Residue replacements in a minibinder against a Lichenibacterium DUF6894 protein

The starting design is a 68-residue minibinder that sets three strands against a DUF6894 domain-containing protein from Lichenibacterium. All structures and binding effects here are computed, not measured.

Target: MPRYYFDIYDNENLFQDDYGIELESLYAARDQAIALLPDVARDVLPDGDHHTFKAVVKCRERRVRYVVSLTLDGAWVEPPTYAEGEPAPP

Starting design: DDYNPDYAKYVFVFVKYKDGSRKLYIFEFYSERDAEEFRDELRRMRENGELPSDIDDIYVIIISRRLN

Predicted complex (target, then binder):
């Protein structure tokens, strides 16, 4: 079976995969990368209103074959007031 | 009884080392019980301060993949 490597970014923090796993195809590696990101997000979030998780799939020669991102972008529609628990102004 | 050769369980271990480097380790199991015990053991080591001295923190995820 081909071997694929998964580098995972938690925002700018790279977790480098030096070992890889054997998967039957590049499509299986793509699907694995897509499936992984929600689980990483579950373990990390909440962490602010903006957060990007990225998976980079590399083949045995370490060439990038697939990239996928999962991005959280939250925003207040109306900012909370100090009485609603907003931190004190600077 | 939880053994299922049609499914692989992968335990993804995200390791942050004290020197600032970060690594991903992937372990393959064919038993849900074995994968969960491995994850739970790693989590207990983290909670009890029993991680290797060069490791700052870990987090651990199980993912199932159907084999065919």
């Amino acid at each position: 079976m081909p071997r694929y490597y998964f580098d995972i970014y938690d925002n700018e923090n790279l977790f480098q995969d030096d070992y890889g796993i054997e998967l039957e195809s590049l499509y299986a590696a793509r699907d694995q990368a897509i499936a992984l990101l929600p689980d990483v997000a579950r373990d990390v979030l909440p962490d602010g209103d903006h957060h990007t998780f990225k998976a980079v799939v590399k083949c045995r020669e370490r060439r990038v074959r697939y990239v996928v991102s999962l991005t959280l972008d939250g925003a207040w529609v109306e900012p909370p007031t100090y009485a609603e628990g907003e931190p004190a102004p600077p | 009884d939880d053994y299922n050769p049609d499914y692989a369980k992968y335990v993804f271990v995200f390791v942050k080392y004290k020197d600032g480097s970060r690594k991903l380790y992937i372990f393959e199991f064919y038993s849900e019980r074995d994968a969960e015990e491995f994850r739970d053991e790693l989590r207990r080591m983290r909670e009890n301060g029993e991680l290797p001295s060069d490791i700052d923190d870990i987090y651990v995820i199980i993912i199932s993949r159907r084999l065919n």

Binder strand 2 pairs with a target strand, R22 and L24 making backbone hydrogen bonds to target Q16. F12 and F14 on strand 1, with I61 and I63 on strand 3, face a helical surface that includes target L36 and V40. K23 and R65 form salt bridges with target D18 and E24, respectively. Residues belong to the binder unless marked as the target's. Each step modifies the best design so far, called the reference, and is compared with it.

Step 1. R22T shortens a strand 2 residue that lies along target N13, L14 and F15. The predicted outcome is a loss of binding. No reliable placement emerges for the variant. Threonine probably cannot cover the stretch of target strand that arginine spans.

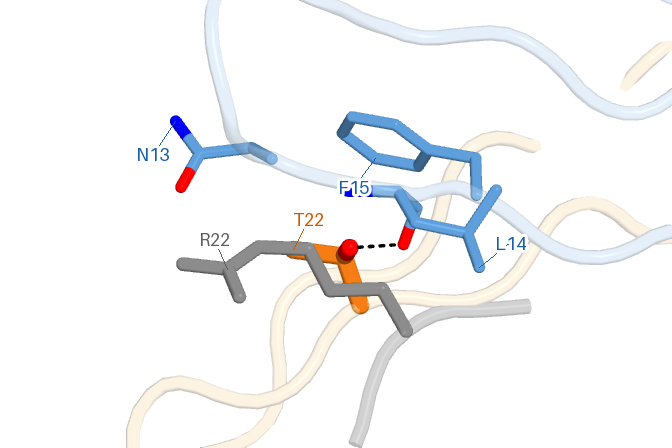
R22T beside target N13, L14 and F15, with the old side chain in gray, the new one in orange and target residues in blue. Here and below, any dashes link polar atoms that lie close in one sampled model; the text counts only contacts that most of the models share.

Step 2. F14N puts a small amide in place of a ring that packs against target I8, F15 and V40. Relative to the reference, it makes a poorer predicted binder. The binding mode becomes uncertain, plausibly because asparagine is too small and polar for this hydrophobic patch.

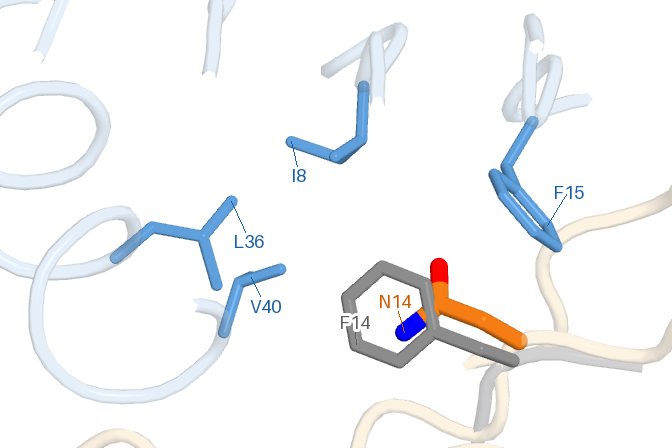
F14N with target I8, F15, L36 and V40.

Step 3. V15L/I61L alters a strand 1 residue that grazes target F15 and a strand 3 residue that rests on target D39, V40 and D43. With both in place, the target is predicted to be engaged about as well as by the reference, which stays unchanged. The leucines make the same contacts, consistent with conservative aliphatic exchanges.

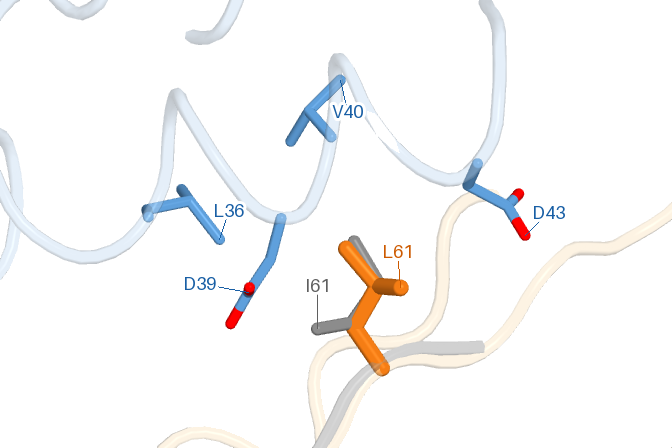
I61L with target L36, D39, V40 and D43.

Step 4. L24F changes the strand 2 residue that bonds to the backbone of target Q16 and touches target D17. Carrying it, the modelled complex appears less stable than the reference. Its geometry is unresolved, but a rigid ring may fit poorly where the two strands meet.

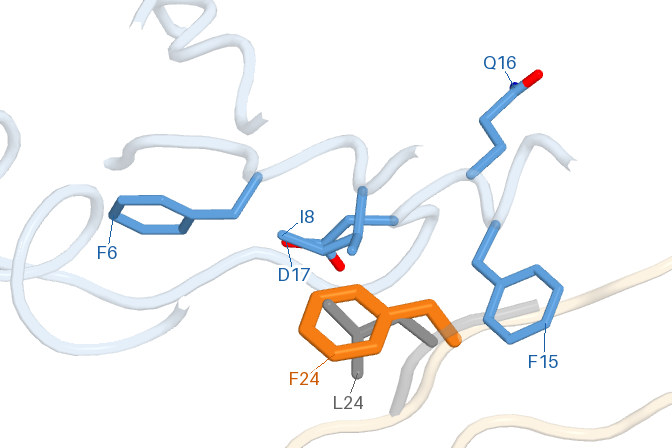
L24F with target F6, I8, F15, Q16 and D17.

Step 5. K23E/L24F combines the same ring with a charge reversal at the lysine that pairs with target D18. With these replacements made, the reference is expected to remain the better binder. No dependable pose is found. Glutamate could repel target D18, but L24F is unfavorable alone, so the effect of K23E is unclear.

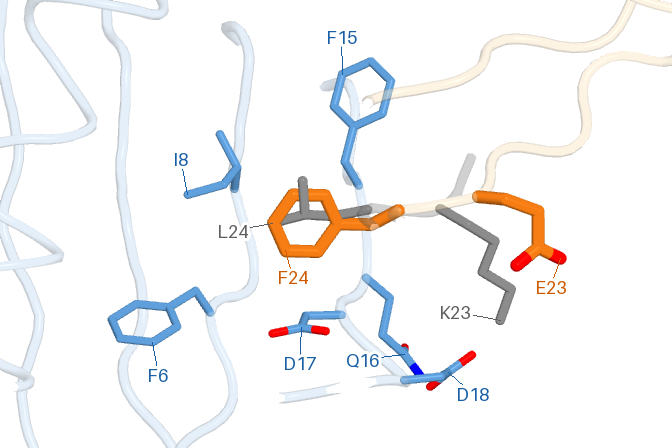
K23E/L24F with target F6, I8, F15, Q16, D17 and D18.

Step 6. K23E/L24Y again reverses the charge facing target D18, now with tyrosine replacing the leucine beside target Q16 and D17. The computed outcome is a large loss of binding, with no well-defined complex. Only a hydroxyl separates this variant from the previous one, suggesting that extra bulk or polarity at position 24 adds to the penalty.

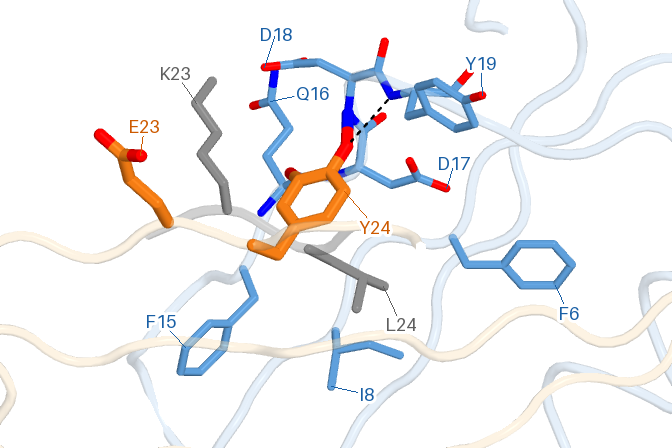
K23E/L24Y with target F6, I8, F15, Q16, D17, D18 and Y19.

Step 7. R22Y/I62Q replaces the arginine along target N13, L14 and F15 and a strand 3 isoleucine that brushes target D39. The pair makes the design a poorer predicted binder than the reference. The variant cannot be placed with confidence. Losing arginine is a plausible cause, given step 1, although I62Q may contribute.

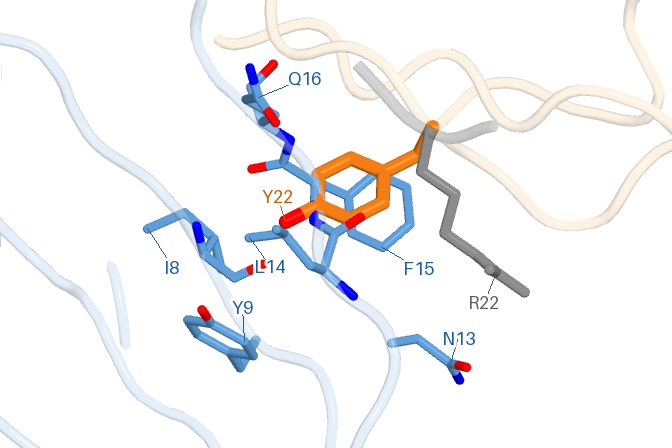
R22Y, with the variant laid onto the earlier design's pose, near target I8, Y9, N13, L14, F15 and Q16.

Step 8. Y59L exchanges a strand 3 tyrosine that rests on target F15 for a smaller, aliphatic residue. With it in place, the target is predicted to be engaged better, and the variant becomes the reference. L59 packs against target D43, F14 gains target L36 and I63 gains target A35, while R65 loses target L23 and E24. The smaller side chain may let the sheet settle against the target helix.

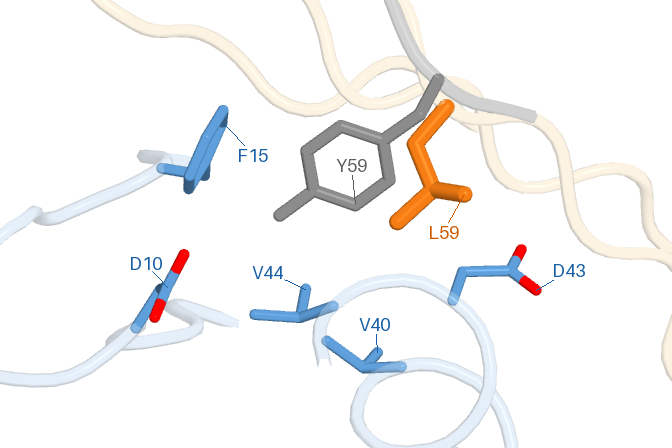
Y59L with target D10, F15, V40, D43 and V44.

Step 9. V15G removes a strand 1 side chain at a position that only skims target F15. The modelled complex appears less stable than the reference. The marginal contact persists, so contacts do not explain the result. Glycine may loosen the strand that presents F14.

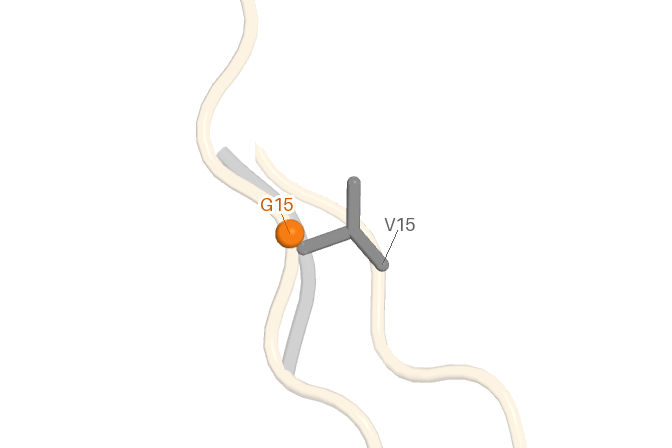
V15G, with no target residue near enough to be drawn.

Step 10. F14E puts a carboxylate in place of the ring that now contacts target I8, F15, L36 and V40. If this replacement is made, the reference is expected to be by far the better binder. No credible pose results. As with asparagine, hydrophobic packing is probably lost, here with the added cost of burying a charge.

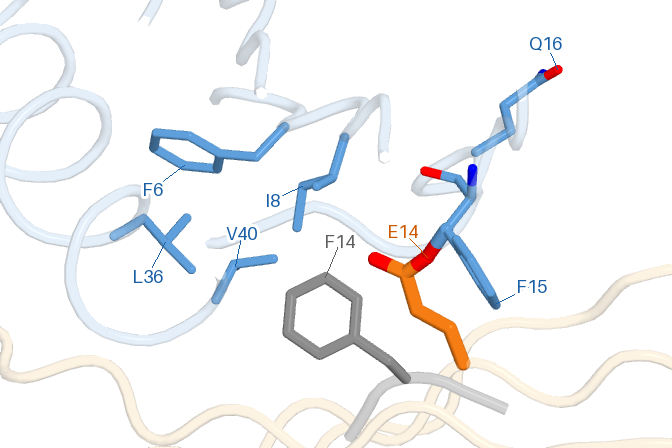
F14E with target F6, I8, F15, Q16, L36 and V40.

Step 11. I61Y enlarges a strand 3 residue that currently sits on target L36, D39 and V40. The predicted outcome is a gain in binding, and I61Y is carried forward. Tyrosine keeps those contacts and reaches target D43, which L59 releases, adding packing and a hydrogen bond that may help in this background. Elsewhere, Y25 meets target Y19, and two links seen at the start return: R22 to the target Q16 backbone and R65 to target E24.

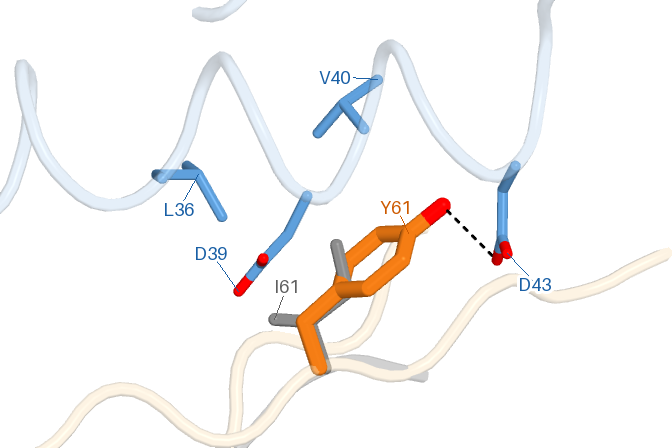
I61Y with target L36, D39, V40 and D43.

Step 12. Y25F removes the hydroxyl from a strand 2 residue lying against target Y19. Relative to the reference, it makes a poorer predicted binder. Phenylalanine still touches target Y19, so the contacts leave the difference unexplained.

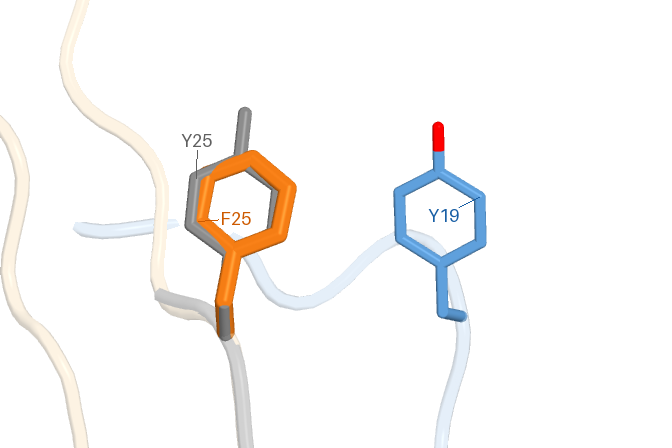
Y25F with target Y19.

Step 13. F12Y/I62V adds a hydroxyl to the strand 1 ring on target L36 and trims a residue in faint contact with target D39. With both in place, the target is predicted to be engaged better, and the pair joins the reference. Y12 keeps its packing and hydrogen bonds to target Q32, which R65 no longer touches, while V62 remains peripheral. The new bond is a likely contributor, but neither replacement is tested alone.

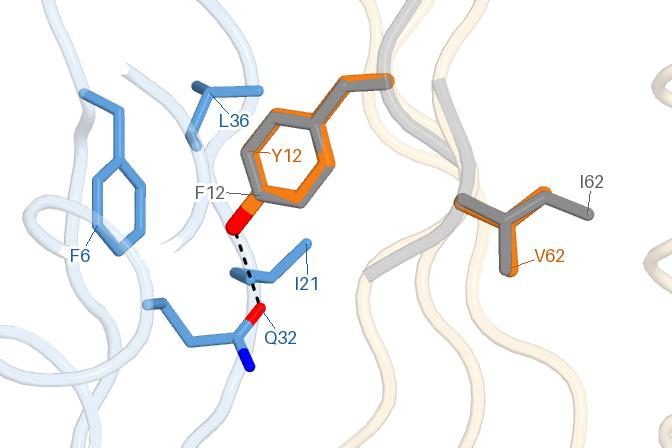
F12Y/I62V with target F6, I21, Q32 and L36.

Step 14. I26R introduces a charge at a strand 2 position packed against target F6 and I21. Carrying it, the modelled complex appears far less stable than the reference. Arginine keeps target I21 and forms a salt bridge with target D17, but loses target F6. Y10, I63 and R65 also lose their links to target L23, A35 and E24, respectively. The new ion pair apparently cannot repay the disturbed packing.

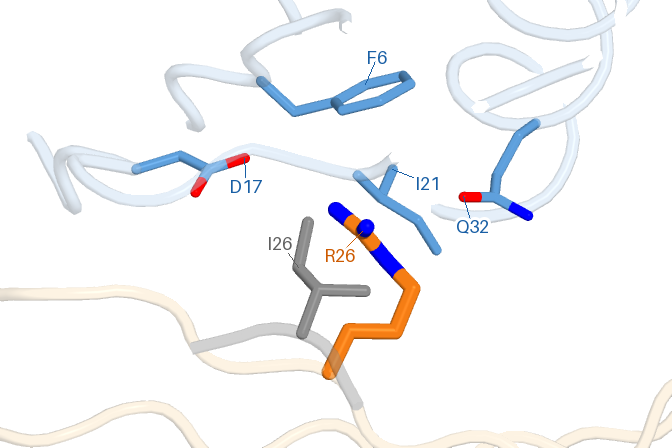
I26R with target F6, D17, I21 and Q32.

Step 15. R22M/Y30M changes the arginine on target N13, L14 and F15, together with a loop residue that has no persistent target contact. The reference is expected to remain the better binder. M22 keeps the backbone bond to target Q16 but loses target L14, while K23 gains target Q16 and R65 regains target Q32. Reduced coverage of the target strand may be responsible, though an effect of Y30M is not excluded.

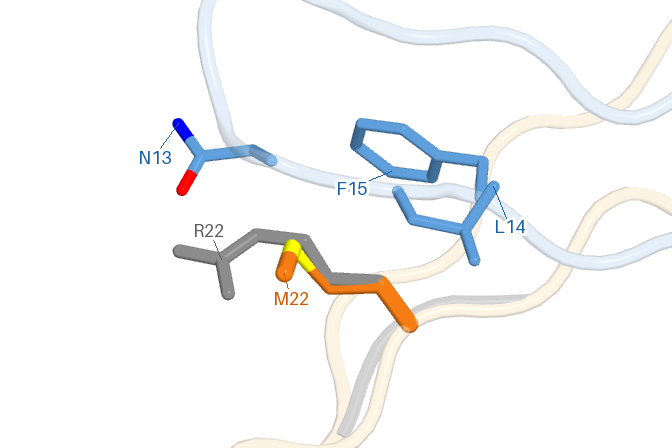
R22M with target N13, L14 and F15.

Step 16. R66A truncates a loop arginine that has no regular partner on the target. The computed outcome is no real change in binding, and the reference stands. Alanine picks up a contact with target D31, which seems to matter little at this edge of the interface.

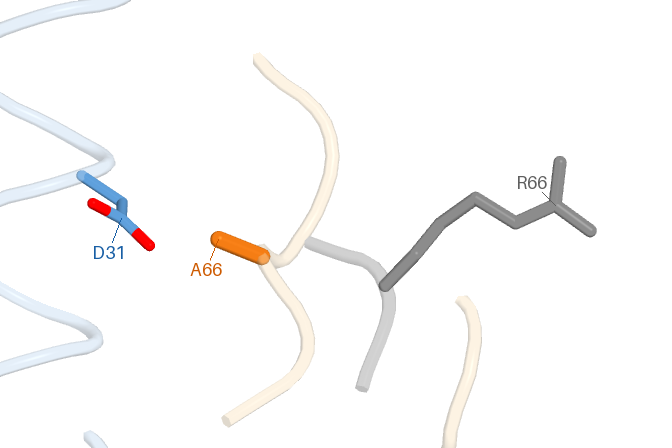
R66A near target D31, with the old binder laid onto the new pose.

Step 17. R22F places a ring where arginine spans target N13, L14 and F15 and makes a backbone bond to target Q16. Relative to the reference, it makes a much poorer predicted binder. The target L14 contact and that backbone bond both disappear, as does the salt bridge from R65 to target E24. A rigid ring may disturb strand pairing as well as reducing coverage.

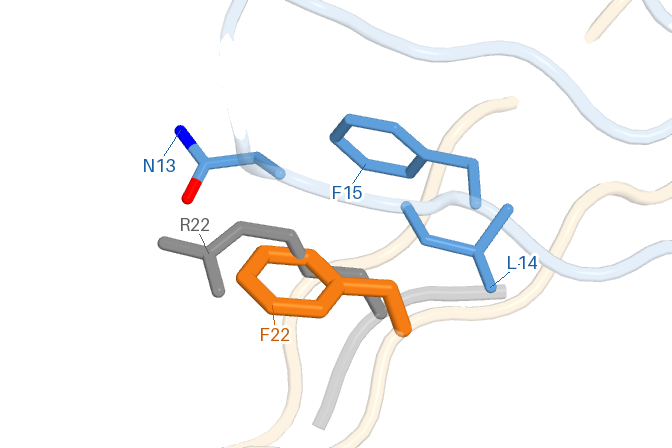
R22F with target N13, L14 and F15.

Step 18. Y61I restores isoleucine where tyrosine covers target L36, D39 and V40 and hydrogen bonds to target D43. With it in place, the target is predicted to be engaged about as well as by the reference, which keeps Y61. Isoleucine gives up target D43, but L59 regains it and R65 touches target Q32. These shifts may compensate, and the advantage of tyrosine in step 11 seems to depend on the surrounding sequence.

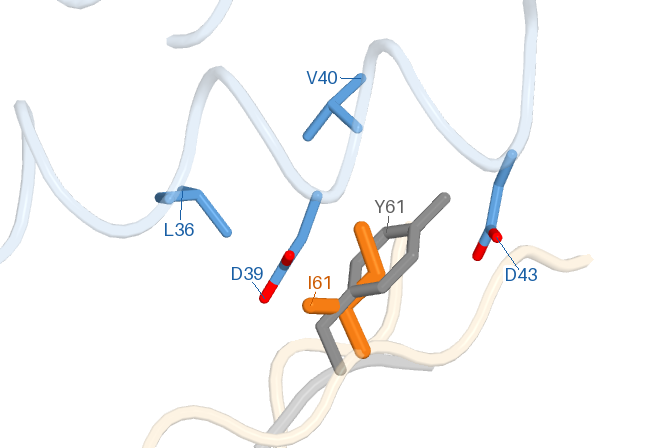
Y61I with target L36, D39, V40 and D43.

The best design overall carries F12Y/Y59L/I61Y/I62V. It is predicted to bind far better than the starting design, and its interface is modelled with confidence.

Final design: DDYNPDYAKYVYVFVKYKDGSRKLYIFEFYSERDAEEFRDELRRMRENGELPSDIDDILVYVISRRLN

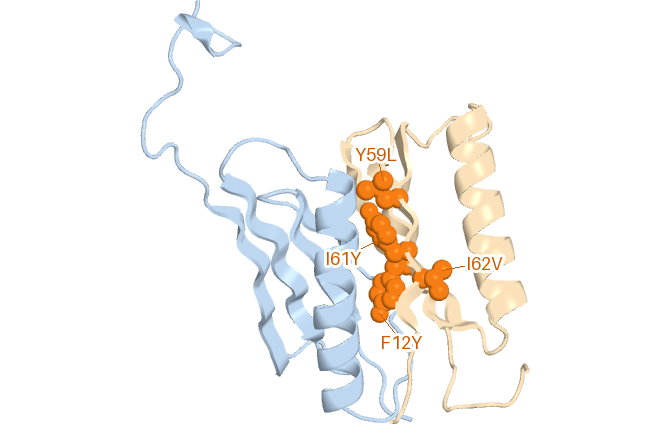
The whole final complex, with the target in pale blue, the binder in pale orange and side chains that differ from the start as orange spheres.

Against this target, the predictions favor a binder strand paired with the backbone of target Q16 and a largely hydrophobic sheet face beside it. Position 22 does best with arginine, whose long, flexible side chain spans target N13 to F15, and position 24 with leucine, which fits against target F6, F15 and D17. Position 14 suits a nonpolar ring among target I8, F15, L36 and V40, and position 26 an aliphatic side chain on target F6 and I21.

Along the target helix, the predictions favor leucine over tyrosine at 59 and accept either tyrosine or isoleucine at 61, with I63 covering target A35 and L36. Tyrosine at 12, tested only alongside V62, offers a hydrogen bond to target Q32. Y10 packs near target I21 and L23, and the basic K23 and R65 meet target D18 and E24. The predictions argue against polar or charged residues at 14, arginine at 26, rings at 22 or 24, a short side chain at 22, glycine at 15 and removal of the Y25 hydroxyl.